Minibinder variants against a DUF302 domain-containing protein

The target is a DUF302 domain-containing protein from Actinomycetes.

Target sequence: MNLRTRHLQVFGVIDHAAAARTAGLTMLFETVIVFGNPAVGTALMLADPRIGYDLPMRMLVRALPTGGSEIVYRDPMTLASEYDLADVVPVLEKLSSLLLDIADGIR

Starting binder sequence: RRRRRLRIEVEVDGGTPYFRLRIDIPELPKKLNEIIAAAVEYSNAPDSERERYKKKLFRLIKKVIDDDEDAEALLAFLLAIFQ

Backbone model:
Amino acid sequence: MNLRTRHLQVFGVIDHAAAARTAGLTMLFETVIVFGNPAVGTALMLADPRIGYDLPMRMLVRALPTGGSEIVYRDPMTLASEYDLADVVPVLEKLSSLLLDIADGIR
Amino acid sequence: RRRRRLRIEVEVDGGTPYFRLRIDIPELPKKLNEIIAAAVEYSNAPDSERERYKKKLFRLIKKVIDDDEDAEALLAFLLAIFQ
């Protein structure tokens, strides 16, 4: 695998509102995008194979009753507290720190 | 104080921290597929093409977020998680 080349895969899209409609039910827009870089995911699973239960990472997008929208993304550092990731922890720290900097800049 | 249309918060939800973006614009769900596709294109683009795809993604974001600072923040957030 060539780790220099970015390689993002979308593994799935879970459209909860569409699934609700197939059951005859109605709900607001709510969709989970399941995605990841297999090179990064493989590095994590080589460090601790049990992490495969929590991979790939997911993003939630949903409509709000108030008329806005919400994107939710799990702090990647939560994975470092639950698994023994050794030399791969800095990858997660870098992403978490970048997201925190972005969040602080919006304040 | 200017009212922001985009907020990014770190929230502890059931003991697990999450980044939560609150966007006071109802069009985001309708534009999501285009925005995500553009983010994926950016992530997979050759180095020589990345600025073109970044500009495309920003233009799609600007269709739902007028404020340049808010649009740049959403862009930065998506680029970070889709890198």
């Amino acid at each position: 695998m060539n780790l220099r080349t970015r390689h993002l895969q979308v593994f799935g899209v879970i459209d909860h509102a569409a699934a609700a409609r197939t059951a005859g039910l109605t709900m607001l827009f709510e969709t989970v995008i399941v995605f990841g870089n297999p090179a990064v995911g493989t590095a994590l699973m080589l460090a601790d194979p049990r992490i495969g239960y929590d991979l790939p990472m997911r993003m939630l997008v949903r409509a709000l009753p108030t008329g806005g929208s919400e994107i939710v993304y799990r702090d990647p550092m939560t994975l470092a507290s639950e698994y023994d990731l050794a030399d791969v922890v800095p990858v997660l720290e870098k992403l978490s720190s970048l997201l925190l900097d972005i969040a602080d800049g919006i304040r | 104080r200017r009212r922001r249309r985009l907020r990014i918060e770190v929230e502890v939800d059931g003991g697990t921290p999450y980044f939560r973006l609150r966007i006071d614009i109802p069009e985001l769900p309708k534009k999501l597929n285009e925005i995500i596709a553009a983010a994926v294109e950016y992530s997979n683009a050759p180095d020589s093409e990345r600025e073109r795809y970044k500009k495309k993604l920003f233009r799609l974001i600007k269709k739902v977020i007028d404020d340049d600072e808010d649009a740049e923040a959403l862009l930065a957030f998506l680029l970070a998680i889709f890198q």

All structures and binding outcomes here are computed predictions, with no measured affinities behind them.

The first variant carries P17R, and predicted binding is improved. Pro17, on the binder's second strand, makes a backbone hydrogen bond with target Asp75 and rests against Asp75 and Thr78. Arg17 keeps that bond, adds a salt bridge to Asp75 and lies against target Leu100. A long, positive side chain probably suits this spot because it can both pair with the acid and cover some hydrophobic surface. This becomes the best design so far.

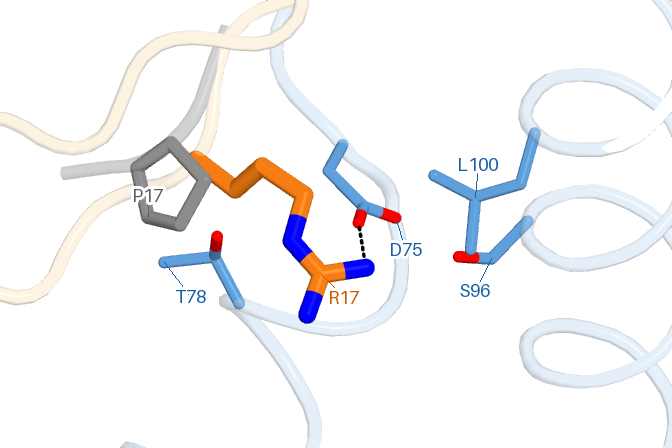
P17R beside target Asp75, Thr78, Ser96 and Leu100, with the old side chain in gray, the new one in orange and target residues in blue. Dashes in these pictures mark polar contacts in a single prediction; the text goes by what most predictions agree on, which may be fewer bonds.

With I8L and R20G together, predicted binding is reduced. On the binder's first strand, Leu8 keeps the contacts of Ile8 with target Ala103 and Ile106 and adds Ile102. On the second strand, Arg20 forms a salt bridge with target Glu70 and covers Val72, whereas Gly20 only grazes Ile71 and Val72. Glycine also tends to destabilize strands, but this variant alone cannot separate the edits. Neither is kept.

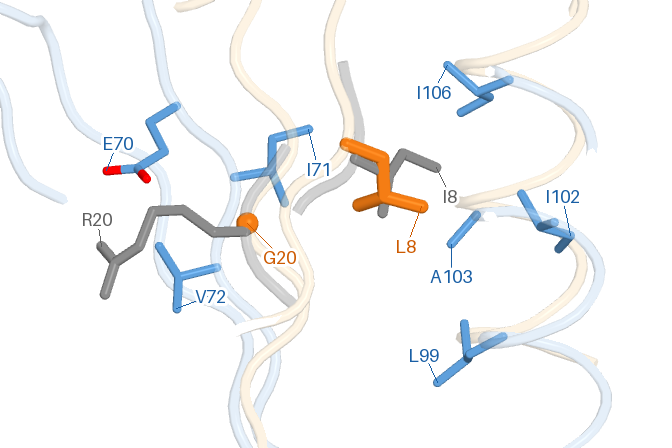
I8L and R20G, with target Glu70, Ile71, Val72, Ile102, Ala103 and Ile106.

I8L on its own leaves predicted binding essentially unchanged. Leu8 again adds target Ile102, and binder Phe77 picks up target Ile71, with no evident benefit. Either hydrophobic side chain seems to fit against the target helix in this design, which points to R20G as the likely cause of the previous loss. Ile8 stays.

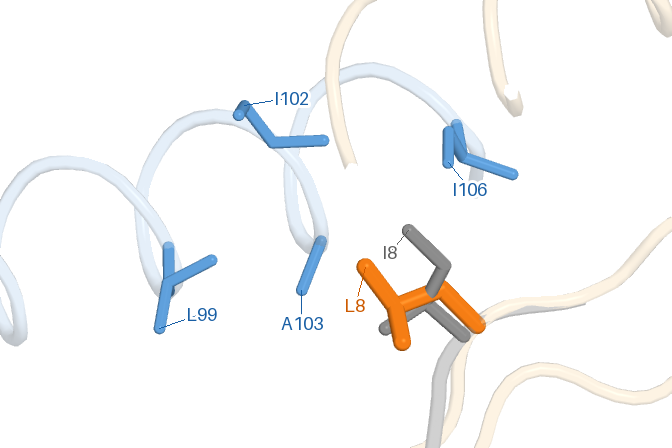
I8L next to target Leu99, Ile102, Ala103 and Ile106.

Predicted binding is also about unchanged with A76R. Ala76, on the binder's third helix, touches target Ile102, and Arg76 does the same. The new charge finds no partner on the target, so the longer side chain appears to add little. The edit is not carried forward.

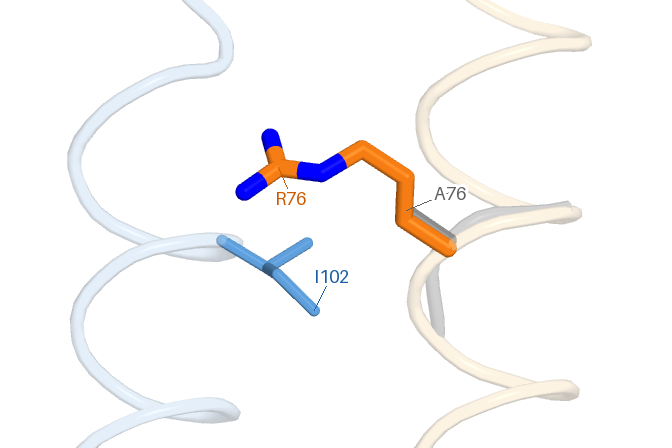
A76R beside target Ile102.

The next variant, D47E, leaves predicted binding effectively unchanged. Asp47 sits in a binder loop and forms a salt bridge with target Arg6. Glu47 preserves the bridge, suggesting that this pairing tolerates either length of acidic side chain. Asp47 is retained.

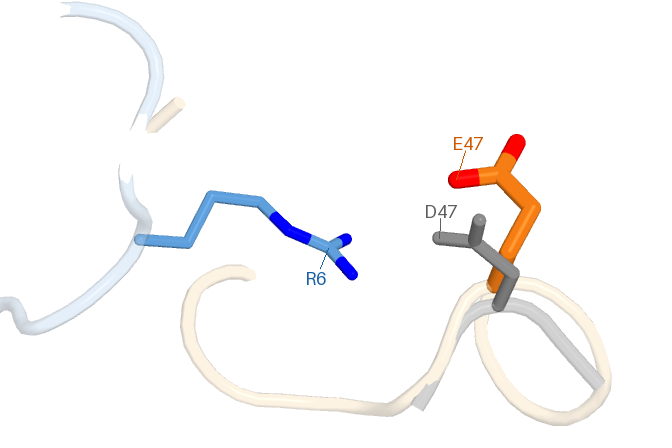
D47E with target Arg6.

Combining L6T and R17E reduces predicted binding. Leu6, on the binder's first strand, only brushes target Ile106, and Thr6 has no lasting target contact. Glu17 keeps the backbone bond to target Asp75 and touches Thr78, but loses the salt bridge and the Leu100 contact. Binder Thr16 also comes away from target Arg74 and Thr78. Placing an acid beside Asp75 is a plausible cause, though L6T may contribute. Both edits are dropped.

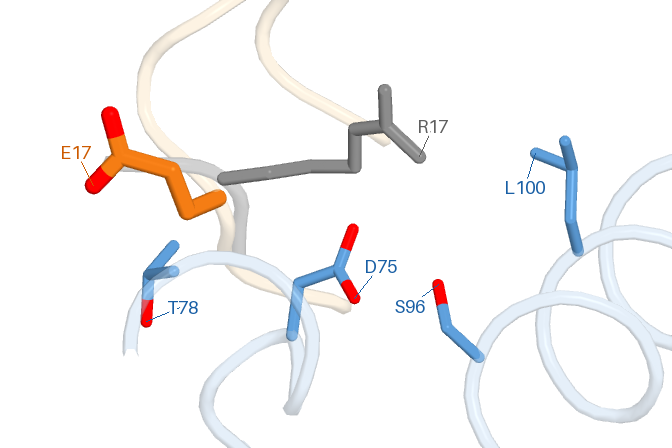
R17E among target Asp75, Thr78, Ser96 and Leu100.

F19S greatly reduces predicted binding. Phe19, on the binder's second strand, makes a backbone hydrogen bond with target Tyr73 while its ring presses against Asp75, Leu99 and Leu100. Ser19 keeps only the backbone bond, and binder Arg17 loses target Leu100 as well. A small polar side chain presumably leaves the helix's leucines poorly covered, and new contacts with target Ile71 do not compensate. Phe19 stays.

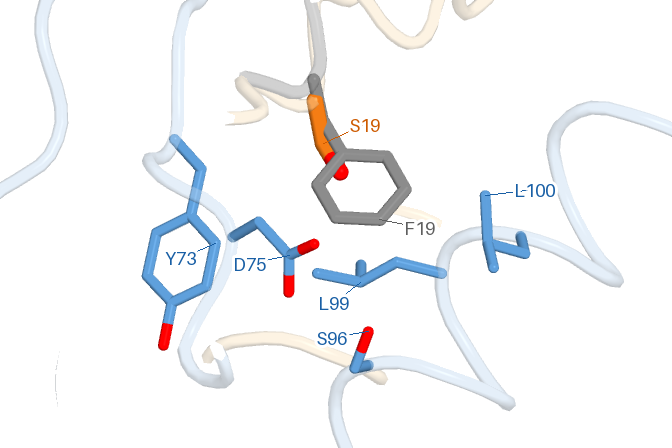
F19S with target Tyr73, Asp75, Ser96, Leu99 and Leu100.

For I23N with P29L, predicted binding is sharply reduced. Asn23, on the second strand, keeps the backbone pairing of Ile23 with target Ser69 and adds a further hydrogen bond to it. Pro29, on the binder's first helix, touches target Phe29 and Ser69, while Leu29 reaches only Phe29. The binder shifts on the target, its Val10 and Arg17 leaving target Leu100 and its Tyr18 leaving Arg74. Either edit could be disturbing the alignment, and neither is kept.

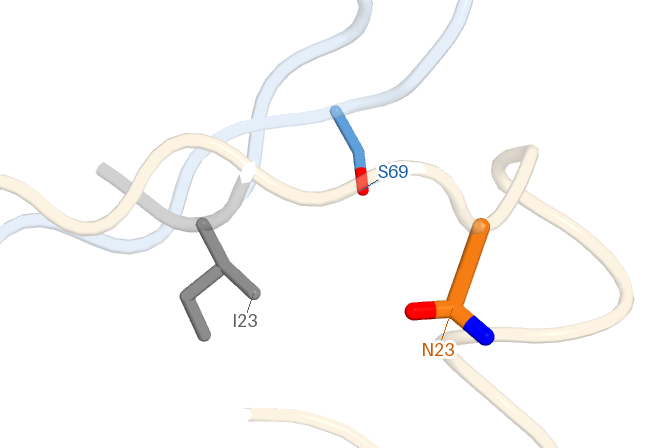
I23N beside target Ser69, with the old binder laid onto the new pose.

I81F brings a large reduction in predicted binding. In the best design so far, Ile81 on the third helix contacts target Phe35 and Tyr73. Phe81 additionally reaches Met59, Leu95 and Leu99, but its binder neighbour Phe82 loses target Phe35 and Met59. The ring may crowd a hydrophobic region that is already filled, gaining contacts at its neighbour's expense. Ile81 is retained.

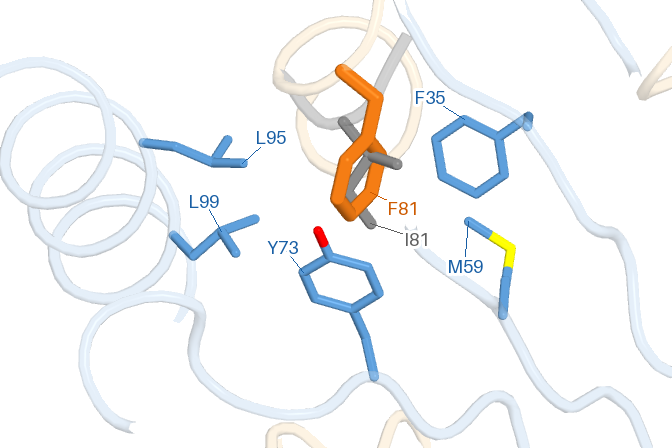
I81F among target Phe35, Met59, Tyr73, Leu95 and Leu99.

Predicted binding is reduced when R20Q is paired with S43G. Gln20 still lies on target Val72 but gives up the salt bridge to Glu70. Ser43, on the binder's first helix, rests on target Leu8, while Gly43 makes only glancing contact with Leu8 and Arg6. As with R20G, losing the bridge may outweigh any relief of repulsion from nearby target Arg62. Glycine could also loosen the helix, so the cause remains open. The pair is discarded.

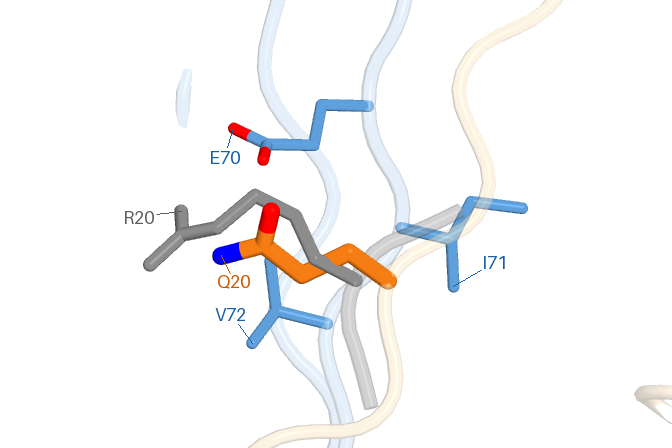
R20Q with target Glu70, Ile71 and Val72.

With F19G, predicted binding is greatly reduced. The backbone bond to target Tyr73 survives, but the ring's contacts with Asp75, Leu99 and Leu100 vanish, and binder Val10 and Arg17 both lose target Leu100. Since serine and glycine give similar results, the missing hydrophobic bulk is the likeliest explanation. Phe19 again stays.

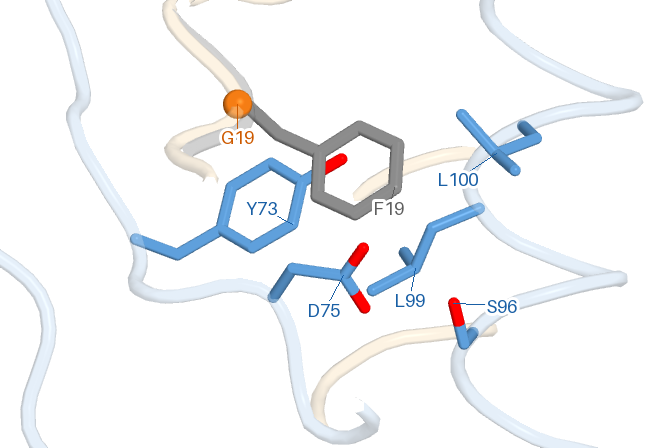
F19G near target Tyr73, Asp75, Ser96, Leu99 and Leu100.

L21Y strongly reduces predicted binding. Leu21 and Tyr21 both pair with target Ile71 through the backbone, and the only loss is the packing of binder Arg20 against target Glu70. The contacts do not explain so large an effect. One possibility is that the bigger, more polar ring fits poorly between the paired strands and the neighbouring helices. The edit is not kept.

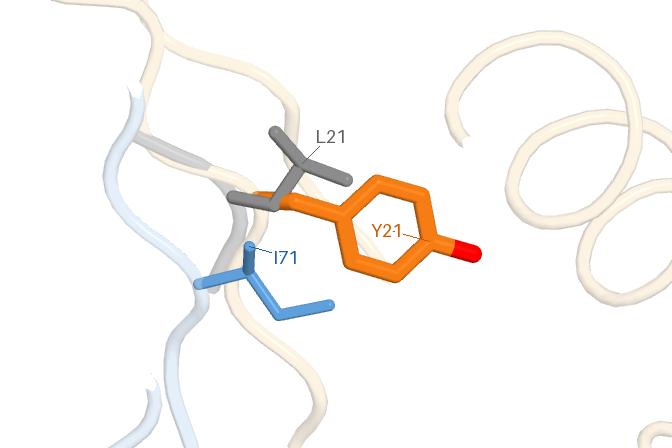
L21Y beside target Ile71.

R17F and L21I together reduce predicted binding. Phe17 keeps its backbone bond and packing with target Asp75, but has neither the salt bridge nor the Leu100 contact. Ile21 preserves the backbone bond to target Ile71 and adds side-chain contact with it. The result fits a preference for arginine at position 17, although the branched Ile21 could also carry a cost. Neither edit is carried forward.

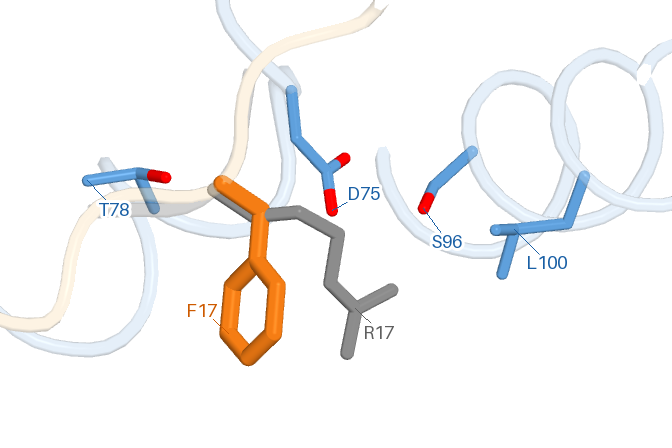
R17F with target Asp75, Thr78, Ser96 and Leu100.

With Y18K, predicted binding is improved. Lys18, on the second strand, lies over target Val72 and Arg74, as Tyr18 does. The binder settles differently: its Phe19 gains target Tyr73, Leu21 gains Ile106 and Ile23 gains Ile71, while Val10 and Arg17 lose target Leu100 and Phe19 loses Leu99. Position 18's own contacts do not account for the improvement, which may come from this repositioning. The variant becomes the best design so far.

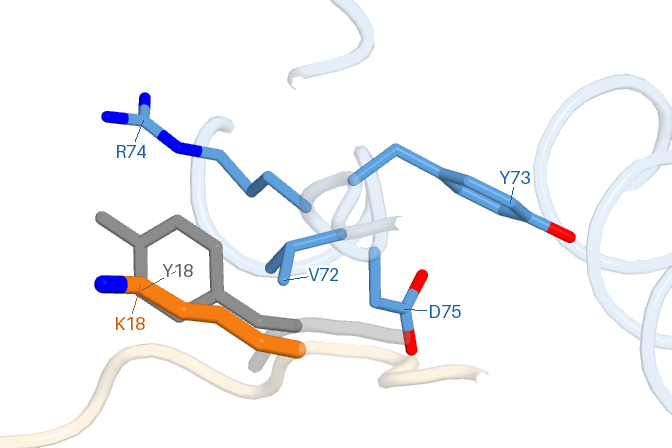
Y18K beside target Val72, Tyr73, Arg74 and Asp75.

Adding K18R and N33V improves predicted binding further. Arg18 keeps the contacts with target Val72 and Arg74. On the binder's first helix, Asn33 touches only target Phe29, whereas Val33 also reaches Val61, plausibly a better match for this nonpolar patch. The pose shifts again, returning binder Val10 and Arg17 to target Leu100 and giving Arg17 a hydrogen bond to Thr78, while binder Leu21 loses its packing on target Ile71. Neither edit can be credited alone, and both enter the best design so far.

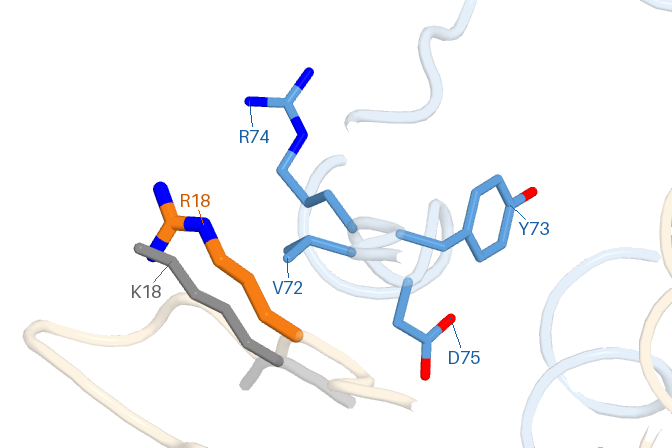
K18R with target Val72, Tyr73, Arg74 and Asp75.

I8L is tried on this updated design, and predicted binding is reduced. Leu8 adds target Ile102 to Ala103 and Ile106 as before, but now binder Phe77 loses Ile102. Binder Leu32 and Ile36 also lose target Ser69 and Ile71, respectively. Leucine may compete with Phe77 in the shifted pose, which would explain why a previously neutral edit has a cost here. Ile8 stays.

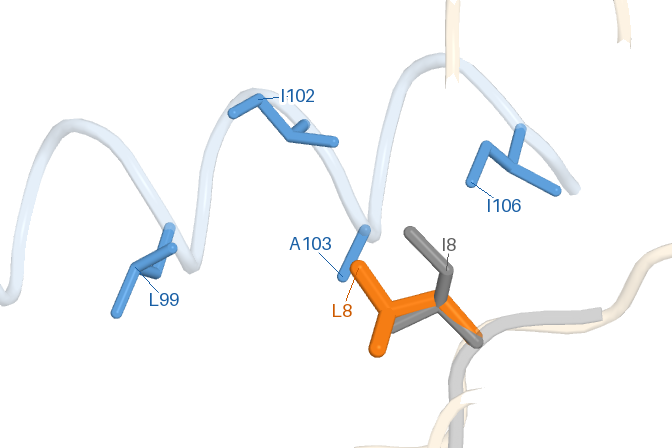
I8L against target Leu99, Ile102, Ala103 and Ile106.

R18K with P29Q greatly reduces predicted binding. Lys18 keeps target Val72 but loses Arg74. Gln29 keeps target Phe29 and Ala63 but loses Ser69, and binder Leu32 and Ile36 come away from target Ser69 and Ile71. Because lysine serves well at position 18 earlier, and P29L also appears in a much poorer variant, suspicion falls on replacing the proline, whose rigid ring may help seat the first helix. No variant isolates that edit. Both edits are dropped.

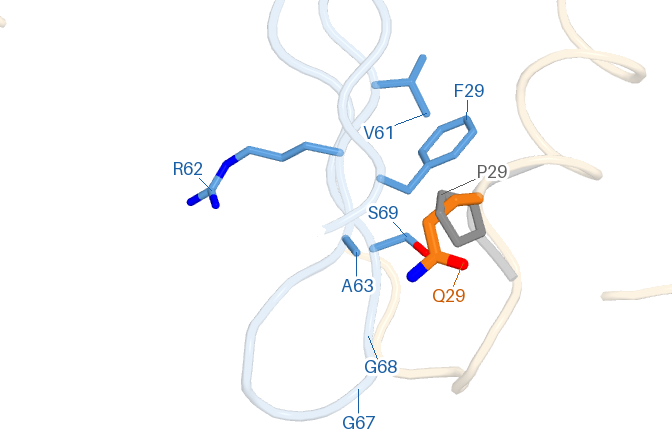
P29Q with target Phe29, Val61, Arg62, Ala63 and Ser69.

The best design overall carries P17R, Y18R and N33V relative to the start. Its predicted binding is greatly improved, and its interface is modelled with confidence.

Final binder sequence: RRRRRLRIEVEVDGGTRRFRLRIDIPELPKKLVEIIAAAVEYSNAPDSERERYKKKLFRLIKKVIDDDEDAEALLAFLLAIFQ

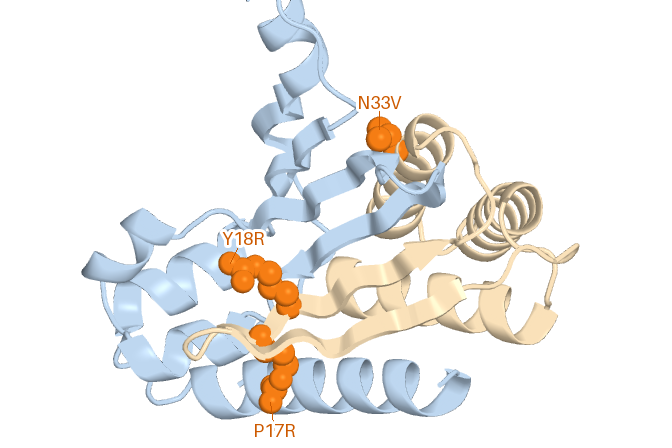
The whole final complex, with the target in pale blue, the binder in pale orange and side chains that differ from the start as orange spheres.

For this target, the predictions favor a binder strand that pairs with the target's strand edge, through backbone bonds from positions 17, 19, 21 and 23 to target Asp75, Tyr73, Ile71 and Ser69. Along it they favor a large hydrophobic ring at 19 over target Leu99 and Leu100, leucine at 21, and arginine at 17 beside target Asp75. Position 18 does better with lysine or arginine than with tyrosine. Arg20 and Arg22 pair with target Glu70, though the evidence for Arg20 comes from combined edits and Arg22 is untested.

Around the strand, the predictions favor closely fitted nonpolar side chains. Binder Pro29 and Val33 sit against target Phe29, Ile8 lies against target Ala103 and Ile106, and Phe77, Ile81 and Phe82 cover the surface formed by target Phe35, Met59, Leu99 and Ile102. There is more freedom at binder position 47, where either acid pairs with target Arg6, and at 76, which accepts alanine or arginine.

The clearest things to avoid for predicted binding are a small residue at 19 and the aromatic replacements L21Y and I81F. Combined edits also argue, less directly, against removing the positive charge at 17 or 20 and against replacing Ile23 or Pro29. Extra contacts at one position are no guarantee of better predicted binding, especially when nearby residues lose theirs.